# Shaping a nanobody against a GNAT acetyltransferase

The surface this nanobody covers is a short stretch of strand and its neighbouring loops, where acidic side chains lie among hydrophobic ones and backbone groups are open to hydrogen bonding. It belongs to the target, a GNAT family acetyltransferase from Peptoniphilus. All structures and binding effects here are computed, not measured, and may be mistaken.

Target sequence: MEIIEVRDDSQKKELLDYLPNVKWGESQVLTKAIKNDEIDEKLGKDAKIFYAKEDGEVMGFFTLVNQDYIPLPQYDRFIAMIYVDPKYRNRGYSREFIKFAEEASGVDTIHLFTKIKGLYEKMGYTLIEELVGYIHGIDYLYEKKLR

Starting nanobody: EVQLVESGGGLVQPGGSLRLSCAASGRTISTNVLAWYRQAPGKGRELVAGINTEGNTLYADSVKGRFTISRDNAKNTLYLQMNSLRPEDTAVYYCAATNVKYNYVPKNSEEVYQYWGQGTLVTVSS

The predicted pose of the binder on its target:
Amino acid sequence: MEIIEVRDDSQKKELLDYLPNVKWGESQVLTKAIKNDEIDEKLGKDAKIFYAKEDGEVMGFFTLVNQDYIPLPQYDRFIAMIYVDPKYRNRGYSREFIKFAEEASGVDTIHLFTKIKGLYEKMGYTLIEELVGYIHGIDYLYEKKLR
Amino acid sequence: EVQLVESGGGLVQPGGSLRLSCAASGRTISTNVLAWYRQAPGKGRELVAGINTEGNTLYADSVKGRFTISRDNAKNTLYLQMNSLRPEDTAVYYCAATNVKYNYVPKNSEEVYQYWGQGTLVTVSS
Repeated sequence: MEIIEVRDDSQKKELLDYLPNVKWGESQVLTKAIKNDEIDEKLGKDAKIFYAKEDGEVMGFFTLVNQDYIPLPQYDRFIAMIYVDPKYRNRGYSREFIKFAEEASGVDTIHLFTKIKGLYEKMGYTLIEELVGYIHGIDYLYEKKLR
Repeated sequence: EVQLVESGGGLVQPGGSLRLSCAASGRTISTNVLAWYRQAPGKGRELVAGINTEGNTLYADSVKGRFTISRDNAKNTLYLQMNSLRPEDTAVYYCAATNVKYNYVPKNSEEVYQYWGQGTLVTVSS
């Protein structure tokens, strides 16, 4: 498995070619941000977008964002938009994404923003917040001290 | 700038009802997440209820089924209908608002609220 940060036009195109296969509303925000060269405007300054490949096939993505995107002003860095393609689920790839994001973040305490409750405790995360964003939707904020 | 002013507090018997109002001025609050917080003597401030711009709500467990948060954007006003009041509801009640960028009601993070009122006292006593 290879994890790639989106930086140049070929990486943007590779992820953009994959994203139409994703039936998930948040992927459309990512699609628009990359397609229109509006990453900072849509995801905030210093946003980092990563995608993962297995055997030449894009199989997932995740982001590192800050308070420009998730405006919880007491916290600095968030792992968000974590997606593993259904073909690759239940193989530990989300754990690999999270480990990579932790190392890439450069922070002492990292946060994780997700709609999935109960998954990240096994990775050393603690649930610290629940948020109501729209009808039937709850988002969860997890925290992990890295040092 | 938004200024928030609470009203409707007072003395009420257990089992009674009160309606709190929070009048906003300076600009419209139709694009703000709004909340009621309360602080009882000797305790920390806690969320009572919140409402986002789409009308989705979050209530503290201790008030579910008894309190109703609502907003009237035409009157630039937030309300809290409090029914079946109990002595433990005695507190100063505060109105709070976020900016438009954030459309979530957090359970724990009062730090997201930029604007706060001065509070109105509710006393539930025989």

Numbering is sequential along each chain and follows no antibody scheme. At the start, most contacts come from the binder's CDR3 loop, which runs along target residues I128 to G133 and reaches the loop spanning D68 to Q74. Each round mutates the parent, meaning the best design so far.

## 1. N52Y, Y104R and V105T

What happens when binder N52 in CDR2 becomes aromatic, while Y104 and V105 in CDR3 become charged and polar respectively?

Result: The three mutations are expected to reduce affinity sharply, so the parent stays. In the parent, N52 hydrogen-bonds to the backbone of target G133, Y104 rests against target F113, L131, G133 and D139, and V105 forms a backbone hydrogen bond with target V132. The variant cannot be placed reliably on the target, and no single mutation can be blamed.

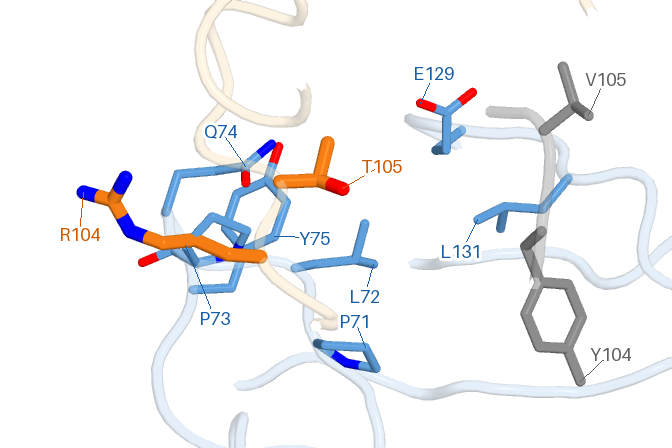
Y104R and V105T are laid onto the parent's pose near target L72, E129 and L131, with old side chains gray, new ones orange and target residues blue. Only one of the repeated predictions is pictured each time, with dashes for its possible hydrogen bonds; the text follows the consensus of the predictions, so the two can differ.

## 2. V105Q

Binder V105 bonds to the target through its backbone, so what does changing its side chain to glutamine do?

Result: With V105Q the modelled interface deteriorates severely, and the mutation is dropped. Glutamine has the same backbone groups with which valine meets target V132, yet no dependable binding pose emerges. A compact, nonpolar, beta-branched side chain may help hold this stretch in the extended shape that backbone pairing needs.

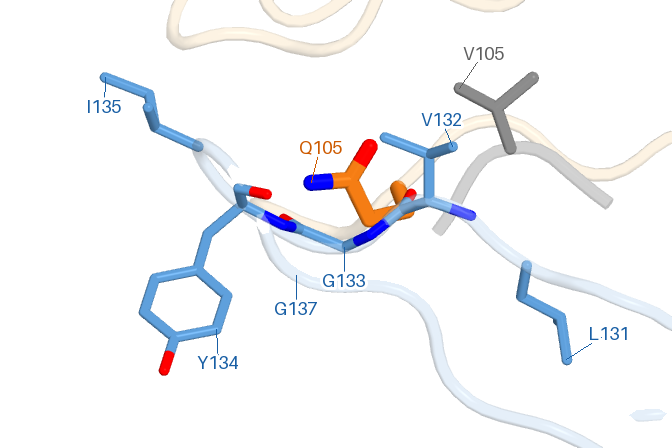
V105Q is laid onto the parent's pose beside target V132, G133 and Y134.

## 3. N52L, Y104R and E111Y

How does the binder fare with leucine at CDR2 position 52, plus arginine at 104 and tyrosine at 111 in CDR3?

Result: Predicted affinity falls far below that of the parent, which is kept. Leucine lacks the amide that N52 offers target G133, arginine puts a charge where Y104 meets a largely nonpolar patch, and tyrosine replaces a glutamate that hydrogen-bonds to target Q74. Any of these could matter, but the variant's placement is too uncertain to tell.

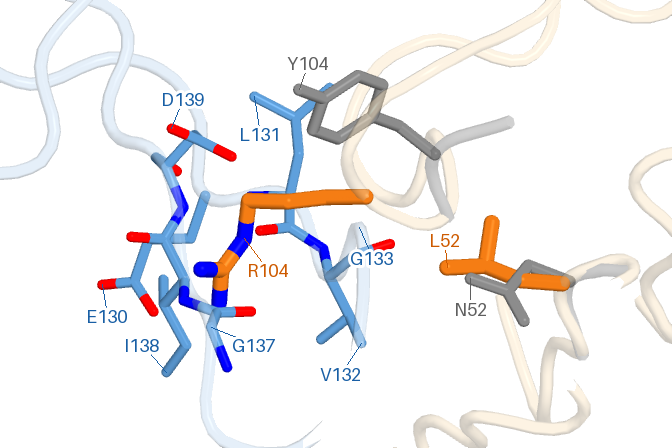
Y104R and N52L are overlaid on the parent's pose with target L131, G133 and D139.

## 4. Y102F, Y104W and V105F

What follows from swapping two CDR3 aromatics for others and adding a ring at position 105?

Result: The modelled interface deteriorates greatly, and none of these mutations is retained. Binder Y102, which lies against target P71, loses its hydroxyl, while positions 104 and 105 grow beside target L131 and V132. Crowding is plausible, but without a trustworthy pose it remains a guess.

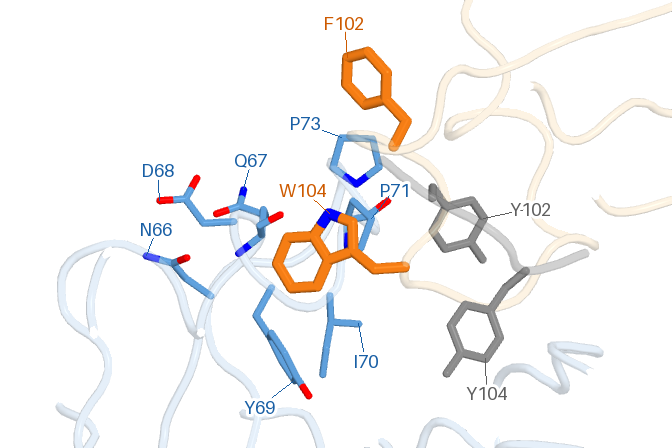
Y104W and Y102F are set on the parent's pose near target D68, Y69, I70 and P71.

## 5. V105A, N108R and S109I

What is the effect of trimming binder V105 while replacing two small polar residues further along CDR3?

Result: This combination is expected to reduce affinity heavily, leaving the parent in place. In the parent, N108 hydrogen-bonds to the backbone of target I128, S109 to target Q74 and E129, and both use their own backbones to bond to E129. Isoleucine cannot supply serine's hydroxyl, and the variant finds no convincing pose. Since V105 also changes, the loss cannot be pinned on the polar pair.

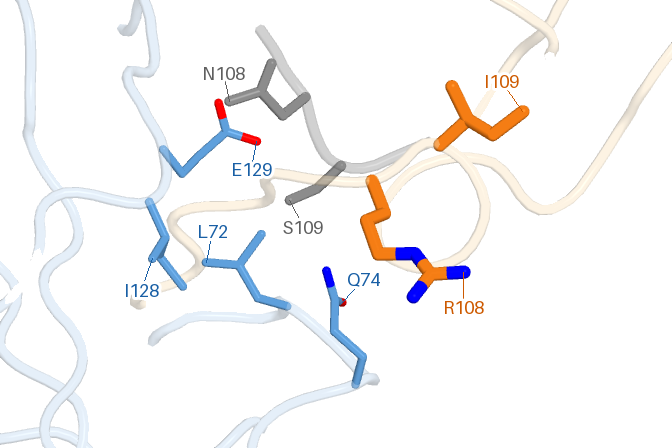
S109I and N108R are placed on the parent's pose with target L72, Q74, I128 and E129.

## 6. P106L

What happens when leucine replaces the proline in the middle of CDR3?

Result: P106L is expected to enhance affinity, and this variant becomes the parent. Proline touches target E129 and L131, whereas leucine also reaches target L72, apparently bridging strand and loop with one hydrophobic side chain.

The pose shifts as well. Binder K107 gains a salt bridge to target E130, and binder N56 and V105 settle against target G133 and V132 respectively. Binder S109 and E111 lose their hold on target Q74, a cost the gains seem to outweigh.

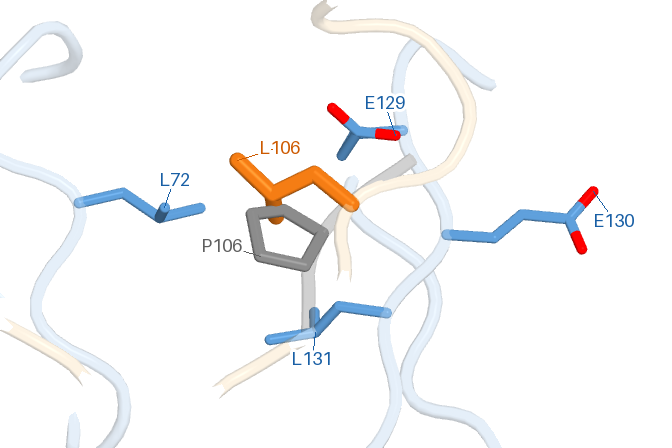
P106L is shown with target L72, E129, E130 and L131.

## 7. T31D

How does the design respond to a negative charge at position 31 in CDR1?

Result: T31D leaves predicted affinity essentially unchanged and is not adopted in this round. Neither threonine nor aspartate makes a lasting contact with the target, which fits the neutral outcome.

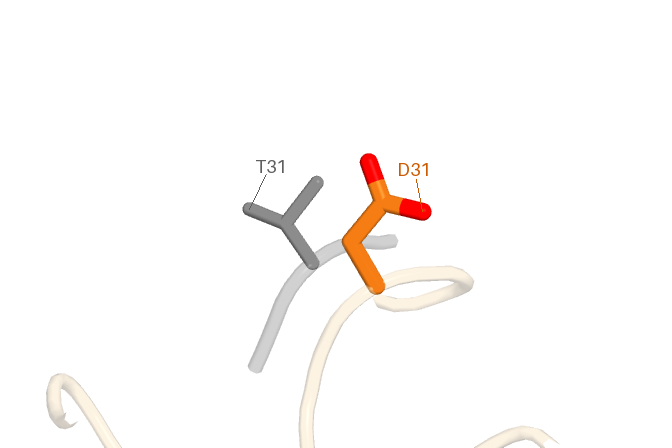
T31D is shown with no target residue close enough to draw.

## 8. L106N

What does asparagine, close to leucine in size but polar, do at binder position 106?

Result: L106N makes the modelled interface deteriorate drastically, so leucine stays. Leucine sits against target L72, E129 and L131, while the asparagine variant has no reliable pose. An amide is probably a poor partner for two target leucines, which offer no side-chain hydrogen bonds to replace those it makes with water.

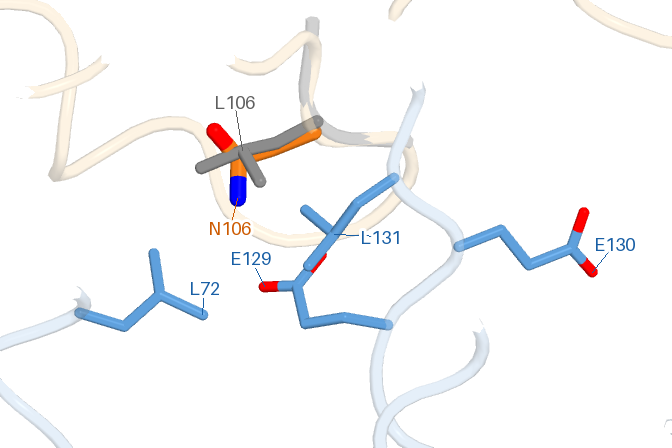
L106N appears beside target L72, E129, E130 and L131.

## 9. Y104N and L106A

What comes of shrinking two CDR3 side chains together?

Result: A large drop in affinity is predicted, and the pair is discarded. In this parent, Y104 contacts target I70, L72, L131 and G133 and hydrogen-bonds to the backbone of target P71, while L106 shares the two target leucines. The variant cannot be positioned with confidence. Lost hydrophobic surface is a likely cause, though each mutation's share is unknown.

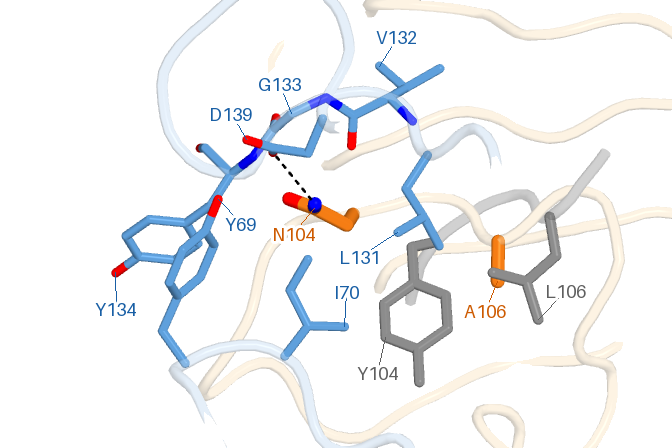
Y104N and L106A are shown with target I70, L131, G133 and Y134.

## 10. L106M

How does methionine, another hydrophobic residue, compare with leucine at binder position 106?

Result: L106M is expected to reduce affinity, so the parent stands. Methionine keeps the contacts with target E129 and L131 but loses target L72. Its flexible, unbranched chain may fill this space less snugly than leucine does.

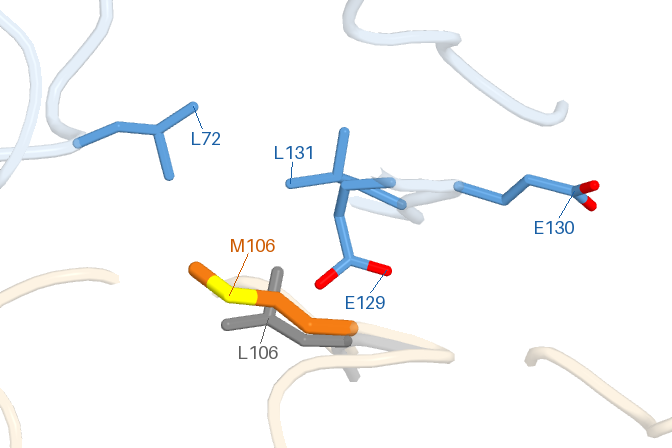
L106M is drawn with target L72, E129, E130 and L131.

## 11. T31D, V100G and E110P

What happens when T31D in CDR1 is combined with a glycine and a proline in CDR3?

Result: The modelled interface improves, and all three mutations pass into the new parent. None of these positions holds a steady target contact before or after. Elsewhere, binder Y102 gains contacts with target Y69 and I70, and binder S109 with target L72.

Glycine frees the backbone and proline restricts it, so they may reshape CDR3. T31D alone is neutral in round 7, which points toward the CDR3 pair without establishing credit for either.

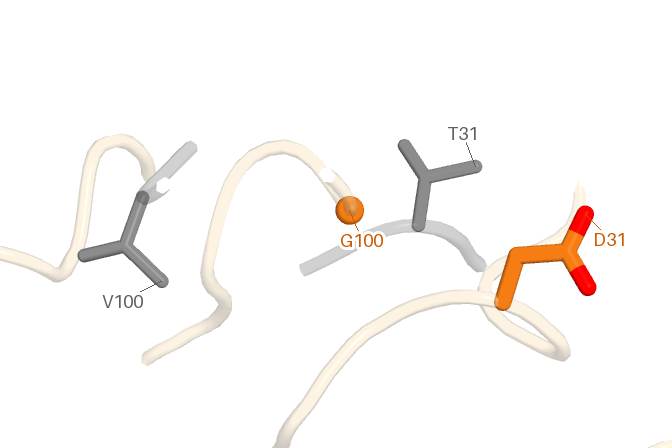
T31D and V100G are shown with no target residue near enough to include.

## 12. L106M

What does methionine at binder position 106 do in the new parent?

Result: Once again L106M lowers predicted affinity, and leucine is retained. Leucine now touches target P71 as well as L72, E129 and L131, and methionine misses P71. Binder Y104 picks up target L72, but binder Y102 and S109 lose the contacts they have just gained. The same outcome in two parents suggests that shape matters here as well as hydrophobicity.

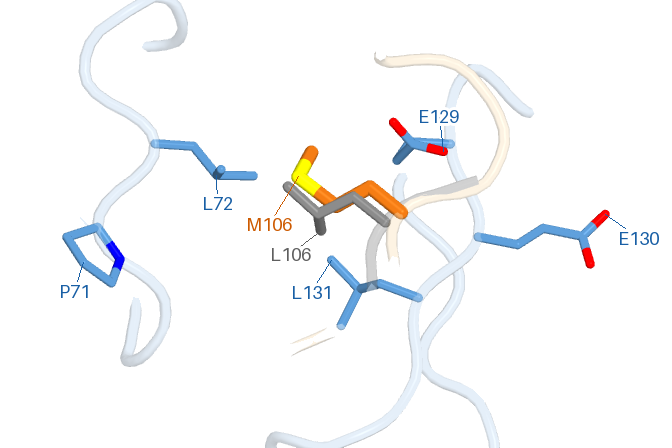
L106M is shown among target P71, L72, E129 and L131.

## 13. N103F and V105L

How does the binder fare with larger hydrophobic residues on both sides of Y104?

Result: The modelled interface deteriorates markedly, and neither mutation is kept. In the parent, N103 lies against target Y134, and V105 both touches target V132 and pairs with its backbone. No credible pose is found for the variant. The result agrees with the sensitivity of position 105 in round 2, although N103F could also contribute.

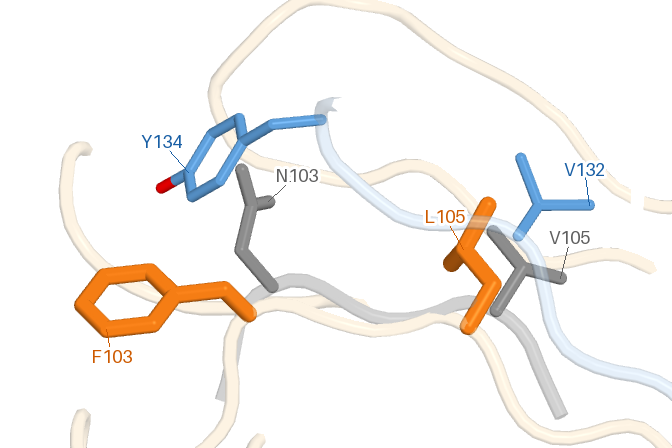
N103F and V105L appear with target V132 and Y134.

## 14. T98R and Y104V

What is the effect of arginine near the start of CDR3 together with valine at position 104?

Result: Together they are expected to enhance affinity, and both are carried forward. Binder T98 has no steady contact, and R98 only grazes target P71. V104 keeps the tyrosine's contacts with target I70, L131 and G133 and exchanges target Y69 for Y134. Binder Y102 also gains a hydrogen bond and packing with target D68.

Position 104 therefore does not need a ring in this setting. A smaller hydrophobic residue may let its neighbours settle better, but neither mutation is tested alone.

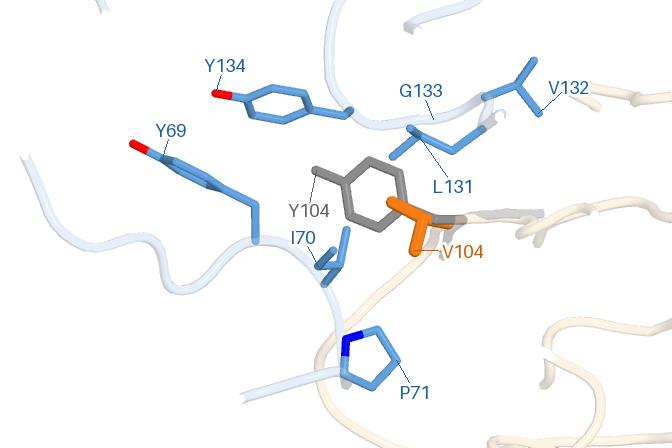
Y104V is shown with target Y69, I70, L131, G133 and Y134.

## 15. L58M and K101F

What follows from methionine at CDR2 position 58 and phenylalanine at CDR3 position 101?

Result: The pair is expected to reduce affinity, and the parent remains. Binder K101 forms a salt bridge with target D68, whereas phenylalanine makes no lasting contact. At binder position 58, methionine keeps target V132 but trades I138 for E130 and L131. The lost charge pair is a plausible cause, though L58M may share responsibility.

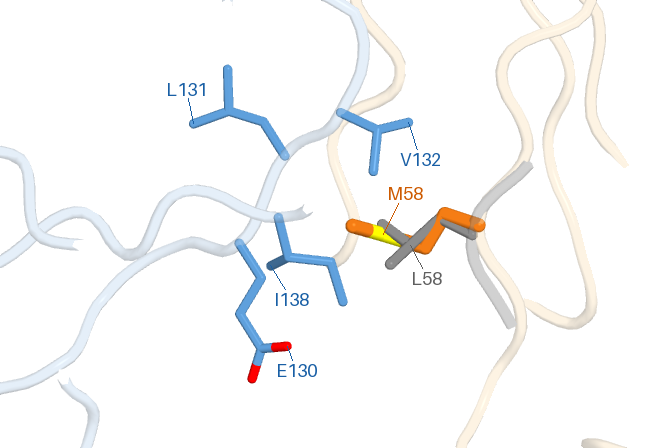
L58M is drawn beside target E130, L131, V132 and I138.

## 16. R98W and E111L

What happens when two charged CDR3 residues at the rim of the interface become hydrophobic?

Result: The modelled interface deteriorates steeply, so the parent is kept. Binder R98 and E111 only brush target P71 and L72 respectively, and their replacements make no steady contact. Binder Y102 also loses its hydrogen bond to target D68 and its packing against D68 and Y69. The faint direct contacts hardly explain so large a change, which may come from an altered loop shape.

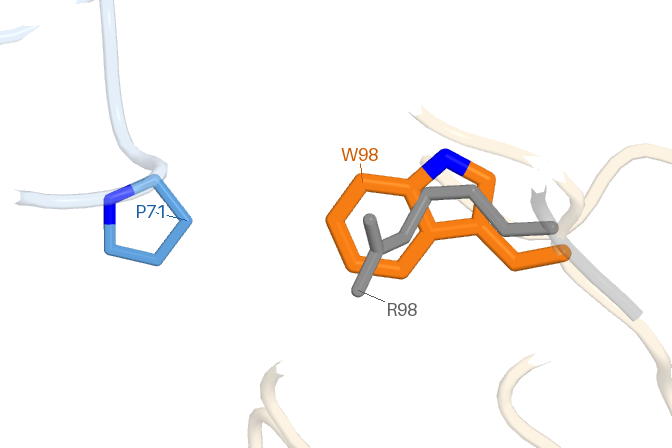
R98W is shown with target P71.

## The final design

The best design is the one from round 14, with a confidently modelled interface and predicted binding far better than at the start. It carries T31D, T98R, V100G, Y104V, P106L and E110P.

Final sequence: EVQLVESGGGLVQPGGSLRLSCAASGRTISDNVLAWYRQAPGKGRELVAGINTEGNTLYADSVKGRFTISRDNAKNTLYLQMNSLRPEDTAVYYCAARNGKYNVVLKNSPEVYQYWGQGTLVTVSS

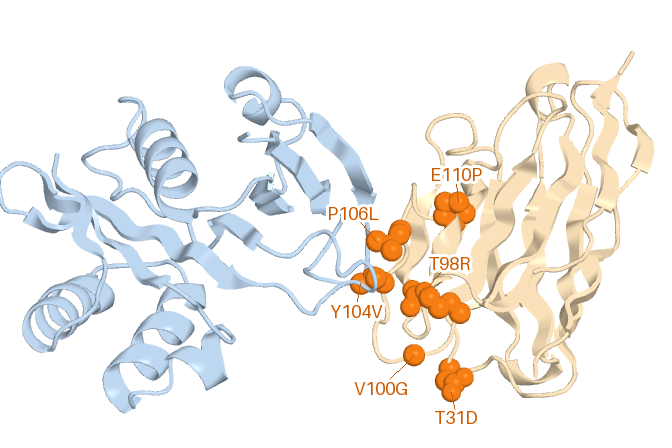
The whole final complex shows the target in pale blue and the binder in pale orange, with side chains that differ from the start as orange spheres.

## What this target wants from a binder

The predictions favor a CDR3 that pairs with the target's backbone while filling the hydrophobic space beside it. Binder V105 and K107 pair with target V132 and E130, and the small polar N108 and S109 add hydrogen bonds around target I128 and E129. Leucine is the best residue tried at binder position 106, spanning target P71, L72, E129 and L131. Compact, nonpolar valine suits position 105 and, alongside R98, position 104.

Around this core, the favored design sets binder K101 and K107 against acidic target D68 and E130, and lays binder Y102 along target D68 to P71. Binder V112 covers target P71 and L72, while N56 and L58 in CDR2 meet target V132. Binder G100 and P110 may help indirectly through loop shape.

The clearest changes to avoid are glutamine at 105 and asparagine or methionine at 106, each predicted to weaken binding on its own. Evidence from combined mutations also argues, less firmly, against other replacements of V105, against arginine, asparagine or tryptophan at 104, against giving up the K101 salt bridge, and against making positions 98 and 111 hydrophobic together.